The target is a bacterial DUF4325 domain-containing protein.

Target sequence: MIVVDKKKYKMAINETAKEVHVQVHGLIREEDAEGYMKDLQDTINKVSRREYTLVVDSTHQTPVPSKVLPQLEGAMQFYTTLGFKDILVVKPSSKIAQVQIRNVLERIVFTGKLVDKIPHSM

Starting nanobody sequence: EVQLVESGGGLVQPGGSLTLSCAASGFTISSATLAWYRQAPGKKRELVAGIESDGETTYMDSVKGRFTISRDNAKNSVYLQMNSLRAEDTAVYYCAAFRFFDAFKIYWGQGTLVTVSS

Here is the predicted structure of the unmutated complex.
């Protein structure tokens, strides 16, 4: 069930699979951040997080400039603080973006998994 | 200027208690997610506990039931109460803040050393 469907991001809950899906389609800038955070909190507060997997769907993530990598690190690190049972990060289609995501996850405290495909549809 | 300043570290015997404090300046913590991390010598930094703006908390498994994270928005501070301390809790403890209004930046404190030794 899609809960949020905006130009820059989607959020969905799959109750059968116990998954919350977050897909970001581009760069969340300062002017978008408040709305993004409100939507995220509203979404994850609908579920018992310790029973749910967070799926960070990076499939469409494009390469970012190196000056933006700290923000990507911050976002990924933030997701690990939310109390989900597991975290899955989906590999981007772009090979360059795949390398960026892999390097980001290696530099942060990451206890989840990097996977090839989303486990279930939104 | 954003700053996080930790305090309360020190030497304590196994089974003892400490309270770590982290005072934030240059922003209000009310909309931030705050966390405590630790780094033992030769190890990677690890998440100990996190607390969201709405008060929801998370803990690493090895500290559940022994550590409590809390926030006081009026004092612009976050705390870590550490009870039943063990030798493996020896580490430098870091306060972190996640501010999404500032392009998803992580802000780190300087760290405070906790040594658990008999």
């Amino acid at each position: 069930m899609i809960v949020v469907d905006k130009k820059k991001y989607k959020m969905a809950i799959n109750e059968t699979a116990k998954e919350v899906h977050v897909q970001v389609h581009g760069l969340i800038r300062e002017e978008d951040a408040e709305g993004y955070m409100k939507d995220l909190q509203d979404t994850i507060n609908k579920v018992s997080r310790r029973e749910y997997t967070l799926v960070v769907d990076s499939t469409h993530q494009t390469p970012v400039p190196s000056k933006v990598l700290p923000q990507l690190e911050g976002a990924m690190q933030f997701y690990t603080t939310l109390g989900f049972k597991d975290i899955l990060v989906v590999k981007p289609s772009s090979k360059i973006a795949q390398v960026q995501i892999r390097n980001v996850l290696e530099r942060i405290v990451f206890t989840g998994k990097l996977v090839d495909k989303i486990p279930h549809s939104m | 200027e954003v700053q996080l300043v930790e305090s309360g570290g020190g030497l304590v015997q196994p089974g003892g208690s400490l309270t770590l404090s982290c005072a934030a300046s240059g922003f209000t913590i009310s909309s931030a997610t705050l966390a405590w991390y630790r780094q033992a010598p030769g190890k990677k930094r690890e998440l100990v506990a996190g607390i969201e703006s709405d008060g929801e908390t998370t803990y690493m498994d090895s500290v559940k039931g022994r550590f409590t994270i809390s926030r006081d928005n009026a004092k612009n501070s976050v705390y870590l109460q550490m009870n039943s301390l063990r030798a493996e809790d020896t580490a430098v403890y870091y306060c972190a803040a996640f501010r999404f209004f500032d392009a998803f930046k992580i802000y780190w404190g300087q760290g405070t050393l906790v040594t658990v030794s008999s």

The structures and binding effects described here, however plausible, are computed rather than measured.

What happens when I106T puts a smaller, more polar side chain into the binder's CDR3?

Result: The variant is predicted to bind more weakly than the starting design, which remains the parent, the design on which the next variant is built. I106 rests against target G74 and Q77. Threonine probably offers too little nonpolar surface there, although the variant has no reliable modelled placement to confirm this.

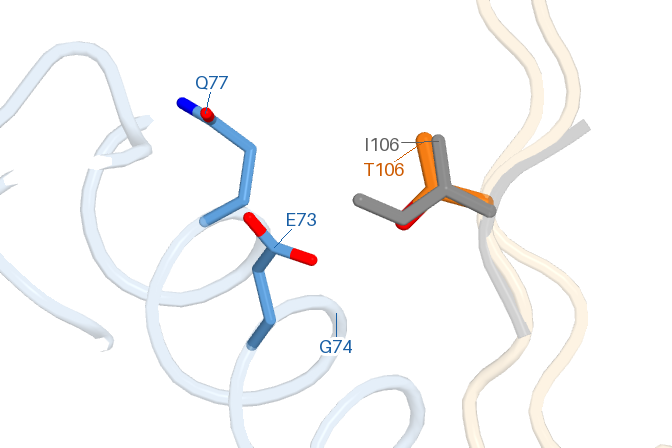
I106T near target E73, G74 and Q77, with the old side chain gray, the new one orange and target residues blue. In every panel, a dashed line is a polar contact in that particular model; some don't hold up in repeat predictions, and the text doesn't count them.

How does a negative charge in CDR1, introduced by T33D, affect the complex?

Result: It is strongly disfavored by the calculation. Binder T33 lies against the ring of target F78. The variant cannot be placed with confidence, but burying a carboxylate beside an aromatic ring would plausibly strip away its water without supplying a partner.

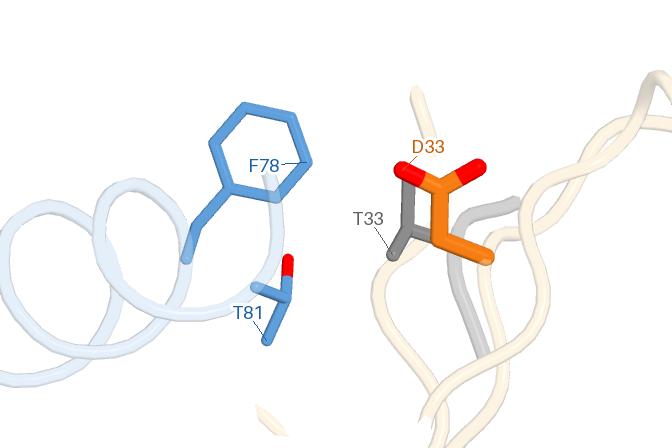
T33D beside target F78 and T81.

What does T58N, an exchange of hydroxyl for amide in CDR2, do?

Result: This variant is predicted to bind much more tightly and becomes the parent. Threonine hydrogen-bonds to the backbone of target T81. Asparagine keeps that bond, adds one to the backbone of L82 and settles against G83, so its longer reach seems to suit the backbone at the end of this target helix.

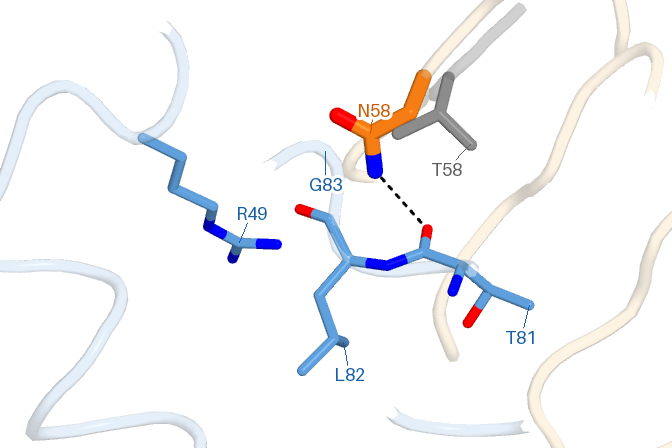
T58N with target R49, T81, L82 and G83.

What follows when F101L trades a CDR3 aromatic ring for a branched aliphatic group?

Result: The variant comes out ahead in the prediction, and L101 is carried forward. Both side chains lean on target E34, while binder N58 loses its bond to the target L82 backbone. These contacts do not explain the gain.

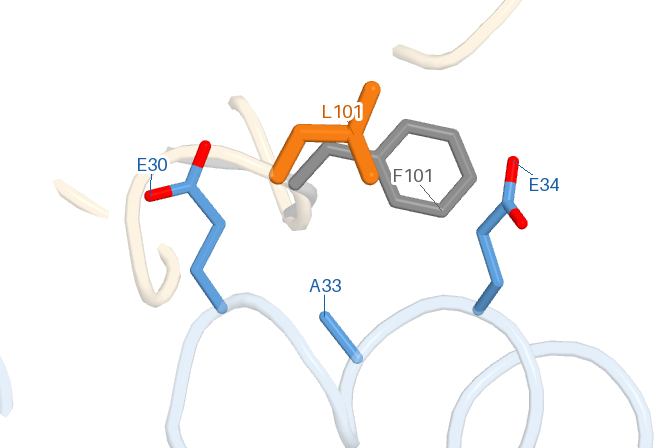
F101L near target E30, A33 and E34.

How does CDR2 respond to the proline of S53P?

Result: The replacement is predicted to destabilize the complex. Binder S53 hydrogen-bonds to target Q41, whereas proline has no hydroxyl and finds no lasting contact. The neighboring bond from binder D54 to target N45 also disappears, suggesting that proline disturbs the loop as well.

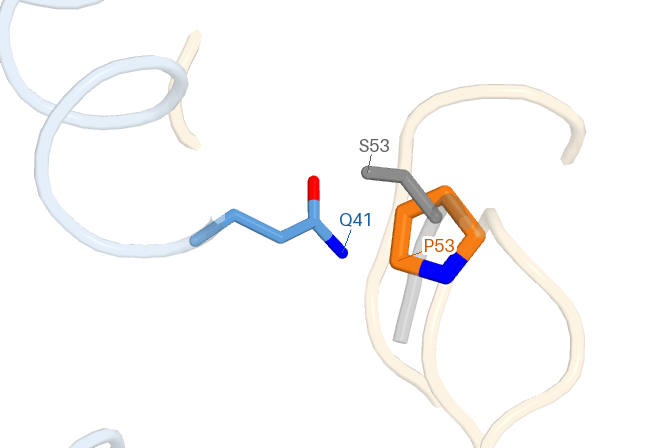
S53P beside target Q41.

What is the effect of F104I, which exchanges one hydrophobic CDR3 residue for another?

Result: The variant is expected to be a weaker binder. In the parent, F104 spans target Y36, M37, G74, A75 and F78. Isoleucine no longer reaches Y36 or M37, so it may be too short to bridge the two helices. Elsewhere, binder L101 leaves target E34, and binder K64 meets target R50.

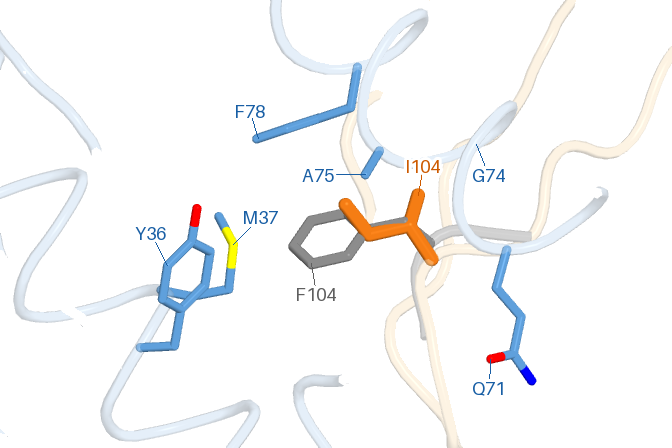
F104I among target Y36, M37, G74, A75 and F78.

What happens if E52M replaces a CDR2 acid with a flexible, nonpolar side chain?

Result: Predicted binding is much weaker. Binder E52 forms a salt bridge with target R49 and touches L82, while methionine lies against target Q41, I44 and L82. Binder E56 takes up the pairing with R49, apparently without making good the loss, and binder L101 slips off target E34.

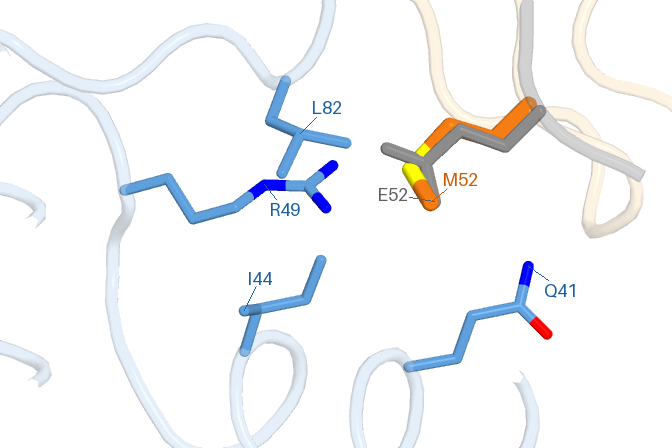
E52M with target Q41, I44, R49 and L82.

How do two polar replacements in CDR3, F98N and A103D, fare together?

Result: The pair falls far behind in the prediction. In the parent, F98 covers target Q77, F78 and T81, and A103 touches target Q71. The variant has no dependable docked arrangement. Loss of the ring is a plausible cause, but its effect cannot be separated from that of the new charge.

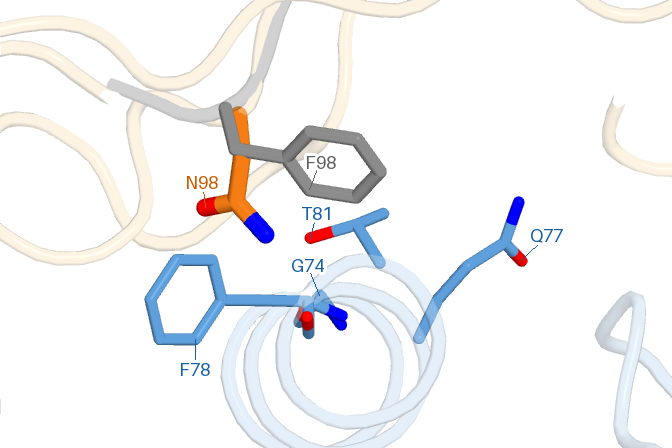
F98N laid onto the parent's pose, with target G74, Q77, F78 and T81.

What if E52D keeps the CDR2 charge but shortens the side chain?

Result: The variant is predicted to bind more weakly. Aspartate retains the salt bridge to target R49, loses contact with L82 and hydrogen-bonds to Q41, which loses its bond to binder S53. Framework contacts also rearrange around target E106 and V109. The setback is smaller than with methionine, suggesting that both charge and reach matter.

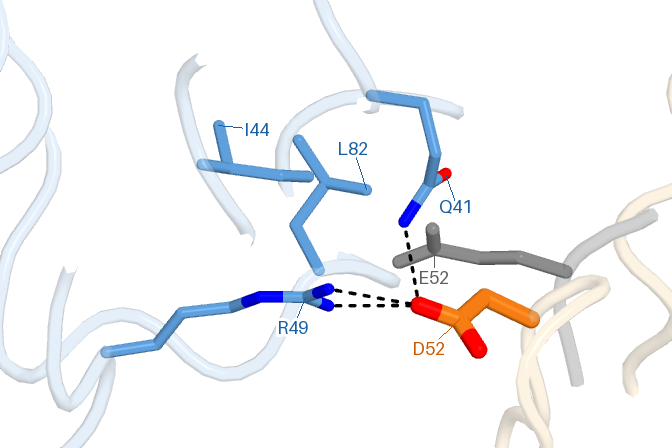
E52D with target Q41, I44, R49 and L82.

What comes of combining L101K and I106L in CDR3?

Result: The combination is favored by the calculation, and both replacements pass into the parent. K101 lies against target E34 as leucine did, with a complementary charge but no modelled salt bridge. L106 keeps target Q77 and gives up G74, which also loses binder F104 and gains binder F98. Neither replacement can be credited alone.

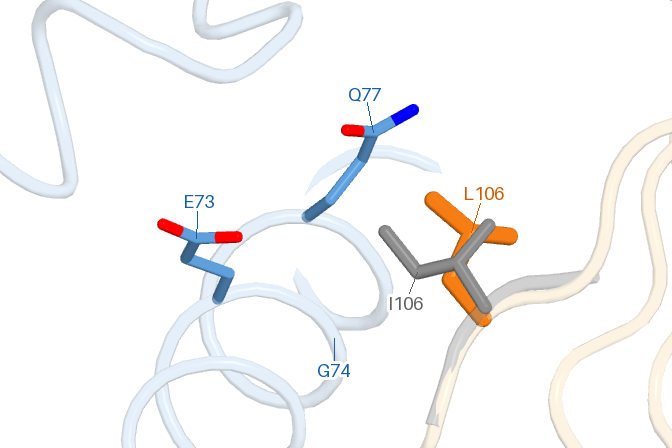
I106L near target E73, G74 and Q77.

How does this parent respond to K101T with F104L, both smaller CDR3 side chains?

Result: The variant comes out behind in the prediction. T101 still touches target E34. L104 keeps target A75 and picks up F78, but loses Y36 and M37. The resemblance to F104I points toward the missing ring, although K101T may contribute.

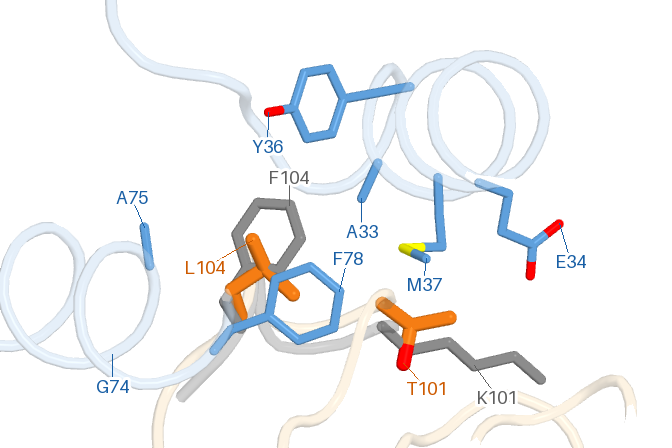
F104L and K101T with target E34, Y36, M37, A75 and F78.

What changes when F98M puts methionine in place of a CDR3 ring?

Result: The variant is expected to be a far weaker binder. F98 contacts target G74, Q77, F78 and T81, and methionine retains only F78. The bond from binder D54 to target N45 is also lost. A broad, rigid ring seems to cover this helix face in a way that a flexible chain cannot.

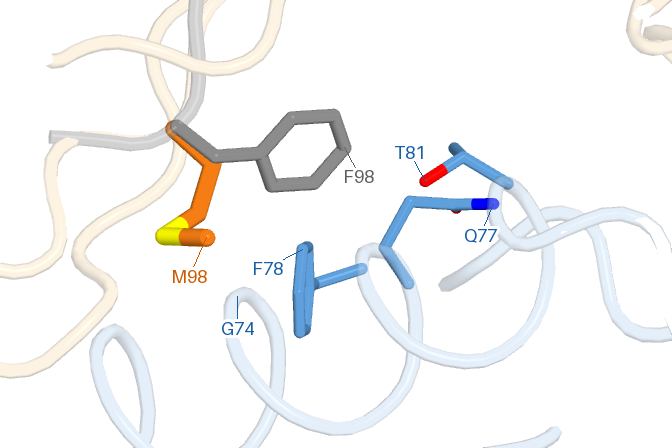
F98M against target G74, Q77, F78 and T81.

Where does the pairing of E56D in CDR2 with A103K in CDR3 lead?

Result: It is predicted to destabilize the complex greatly. Binder E56 only grazes target R49, whereas D56 forms a salt bridge with it, and K103 touches target Q71 as alanine did. Binder K101 gains a salt bridge to target E34, and binder D102 is no longer close to the like-charged target E30. Against this, binder F98 loses target G74. These mostly attractive changes leave the large setback unexplained.

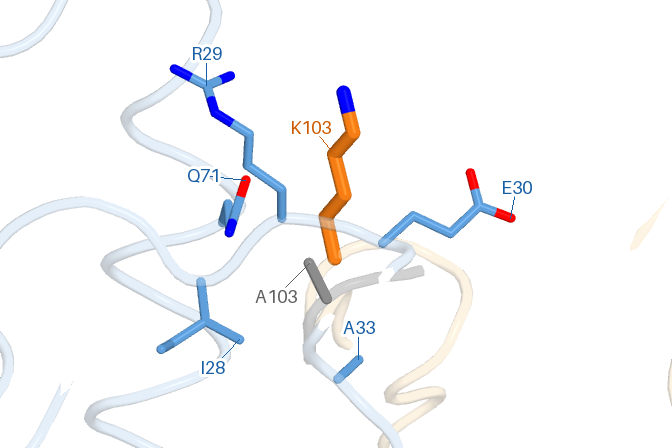
A103K near target I28, R29, E30, A33 and Q71.

What do two aromatic replacements, E52W in CDR2 and K101Y in CDR3, bring?

Result: The variant is predicted to bind far more weakly. Tryptophan spreads over target M37, Q41, I44, F78 and L82, leaving target R49 to binder E56. Y101 abandons target E34 and only brushes E30. Binder S53 and D54 lose their hydrogen bonds, and N58 comes away from target G83. The bulky indole may disrupt the polar contacts of CDR2, though the tyrosine could share responsibility.

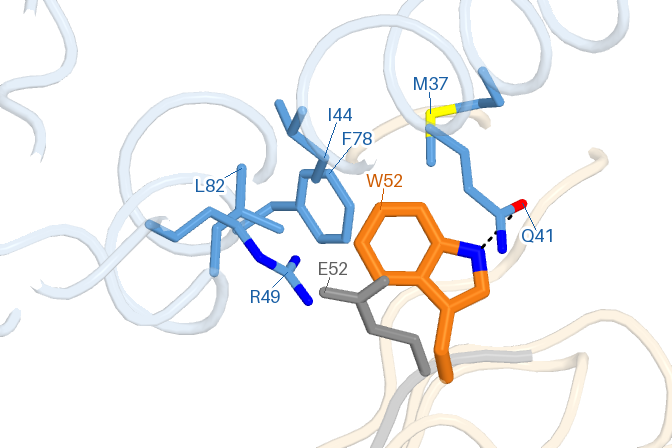
E52W among target M37, Q41, I44, R49, F78 and L82.

How does a shift toward positive charge, through N58R in CDR2 and D102N in CDR3, play out?

Result: The calculation heavily disfavors it. N102 removes a like-charge pairing with target E30. R58 bonds to the target L82 backbone, but gives up T81 and G83 and sits against the positive R49. Binder S53 and D54 lose their hydrogen bonds, and CDR3 packing shifts. Repulsion from R49 is a reasonable suspect, though neither replacement is tested alone.

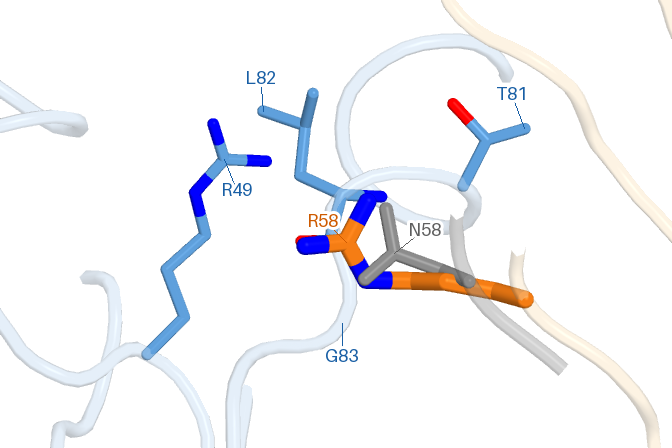
N58R with target R49, T81, L82 and G83.

What happens when A103Q places a longer, neutral side chain in CDR3?

Result: Predicted binding is essentially unchanged, and the parent keeps alanine. Either residue touches target Q71. Binder K101 gains a salt bridge to target E34, and binder D102 is relieved of its closeness to target E30, yet no net benefit appears. Such charge pairs may count for little where water can screen them.

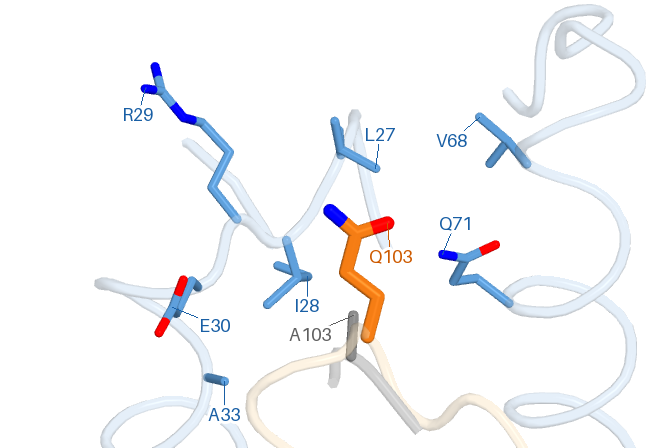
A103Q near target I28, R29, E30, A33 and Q71.

What does the added methyl group of S53T do in CDR2?

Result: The variant comes out about level in the prediction, so serine stays. Threonine preserves the hydrogen bond to target Q41, while binder F100 and F104 gain contacts with target F78 and A33, respectively. Taken with S53P, this suggests that the hydroxyl is the useful feature.

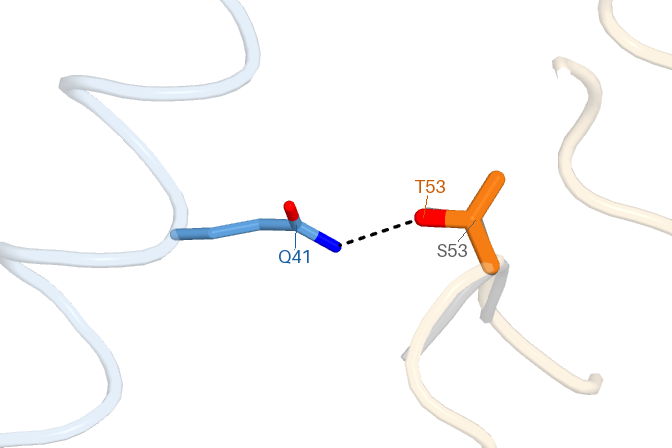
S53T beside target Q41.

How does a branched hydrophobic residue fare in CDR2 with E52I?

Result: The variant is expected to be a much weaker binder. Isoleucine forfeits the salt bridge and merely skims target R49, T81 and L82. Binder D54 loses target N45 and binder F98 loses target G74, while binder Y37 and F100 gain packing against target Q77 and F78. As with methionine, the missing carboxylate is the likely cost.

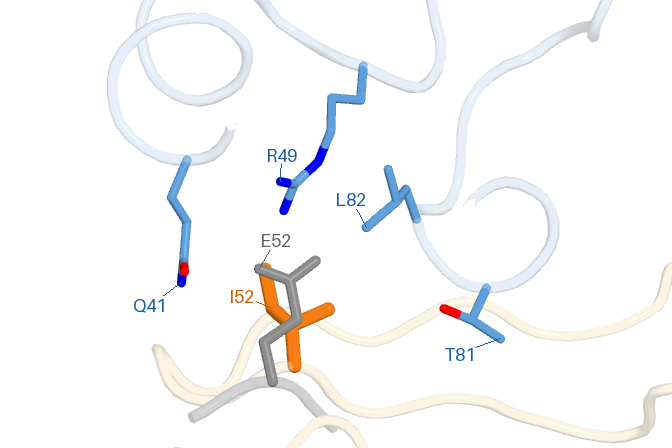
E52I with target Q41, R49, T81 and L82.

The best design overall carries T58N, F101K (by way of leucine) and I106L. It is predicted to bind much more tightly than the starting nanobody, with a confidently modelled interface.

Final sequence: EVQLVESGGGLVQPGGSLTLSCAASGFTISSATLAWYRQAPGKKRELVAGIESDGETNYMDSVKGRFTISRDNAKNSVYLQMNSLRAEDTAVYYCAAFRFKDAFKLYWGQGTLVTVSS

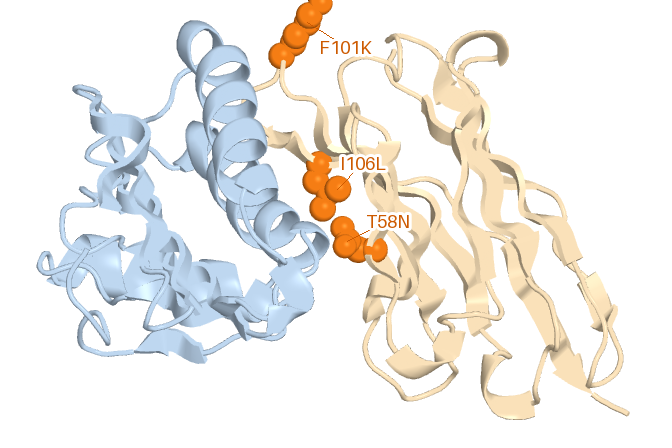
The whole final complex, with the target pale blue, the binder pale orange and the side chains that differ from the start as orange spheres.

What, then, does this target want from a binder? In CDR3, the predictions favor phenylalanine at 98, covering target G74, Q77, F78 and T81, and at 104, reaching target Y36, M37 and A75. Nearby, they favor a nonpolar leucine or isoleucine at 106 against target Q77. Binder position 101, beside target E34, needs no ring and accepts leucine or lysine, while 103 accepts alanine or glutamine. Binder F100 and framework residues Y37, R45 and L47 also make contacts, but their preferences are untested.

In CDR2, the predictions favor well-placed polar groups: glutamate at 52 for target R49, a small hydroxyl side chain at 53 for target Q41, and asparagine at 58 for the backbone of target T81 and L82. The bond from binder D54 to target N45 accompanies them.

The calculations disfavor shortening or neutralizing binder E52, removing the ring at 98 or 104, and placing aspartate at 33, proline at 53 or threonine at 106. Arginine at 58, next to target R49, is suspect as well. Extra salt bridges or broader packing do not by themselves improve predicted binding, particularly when existing contacts are lost in exchange.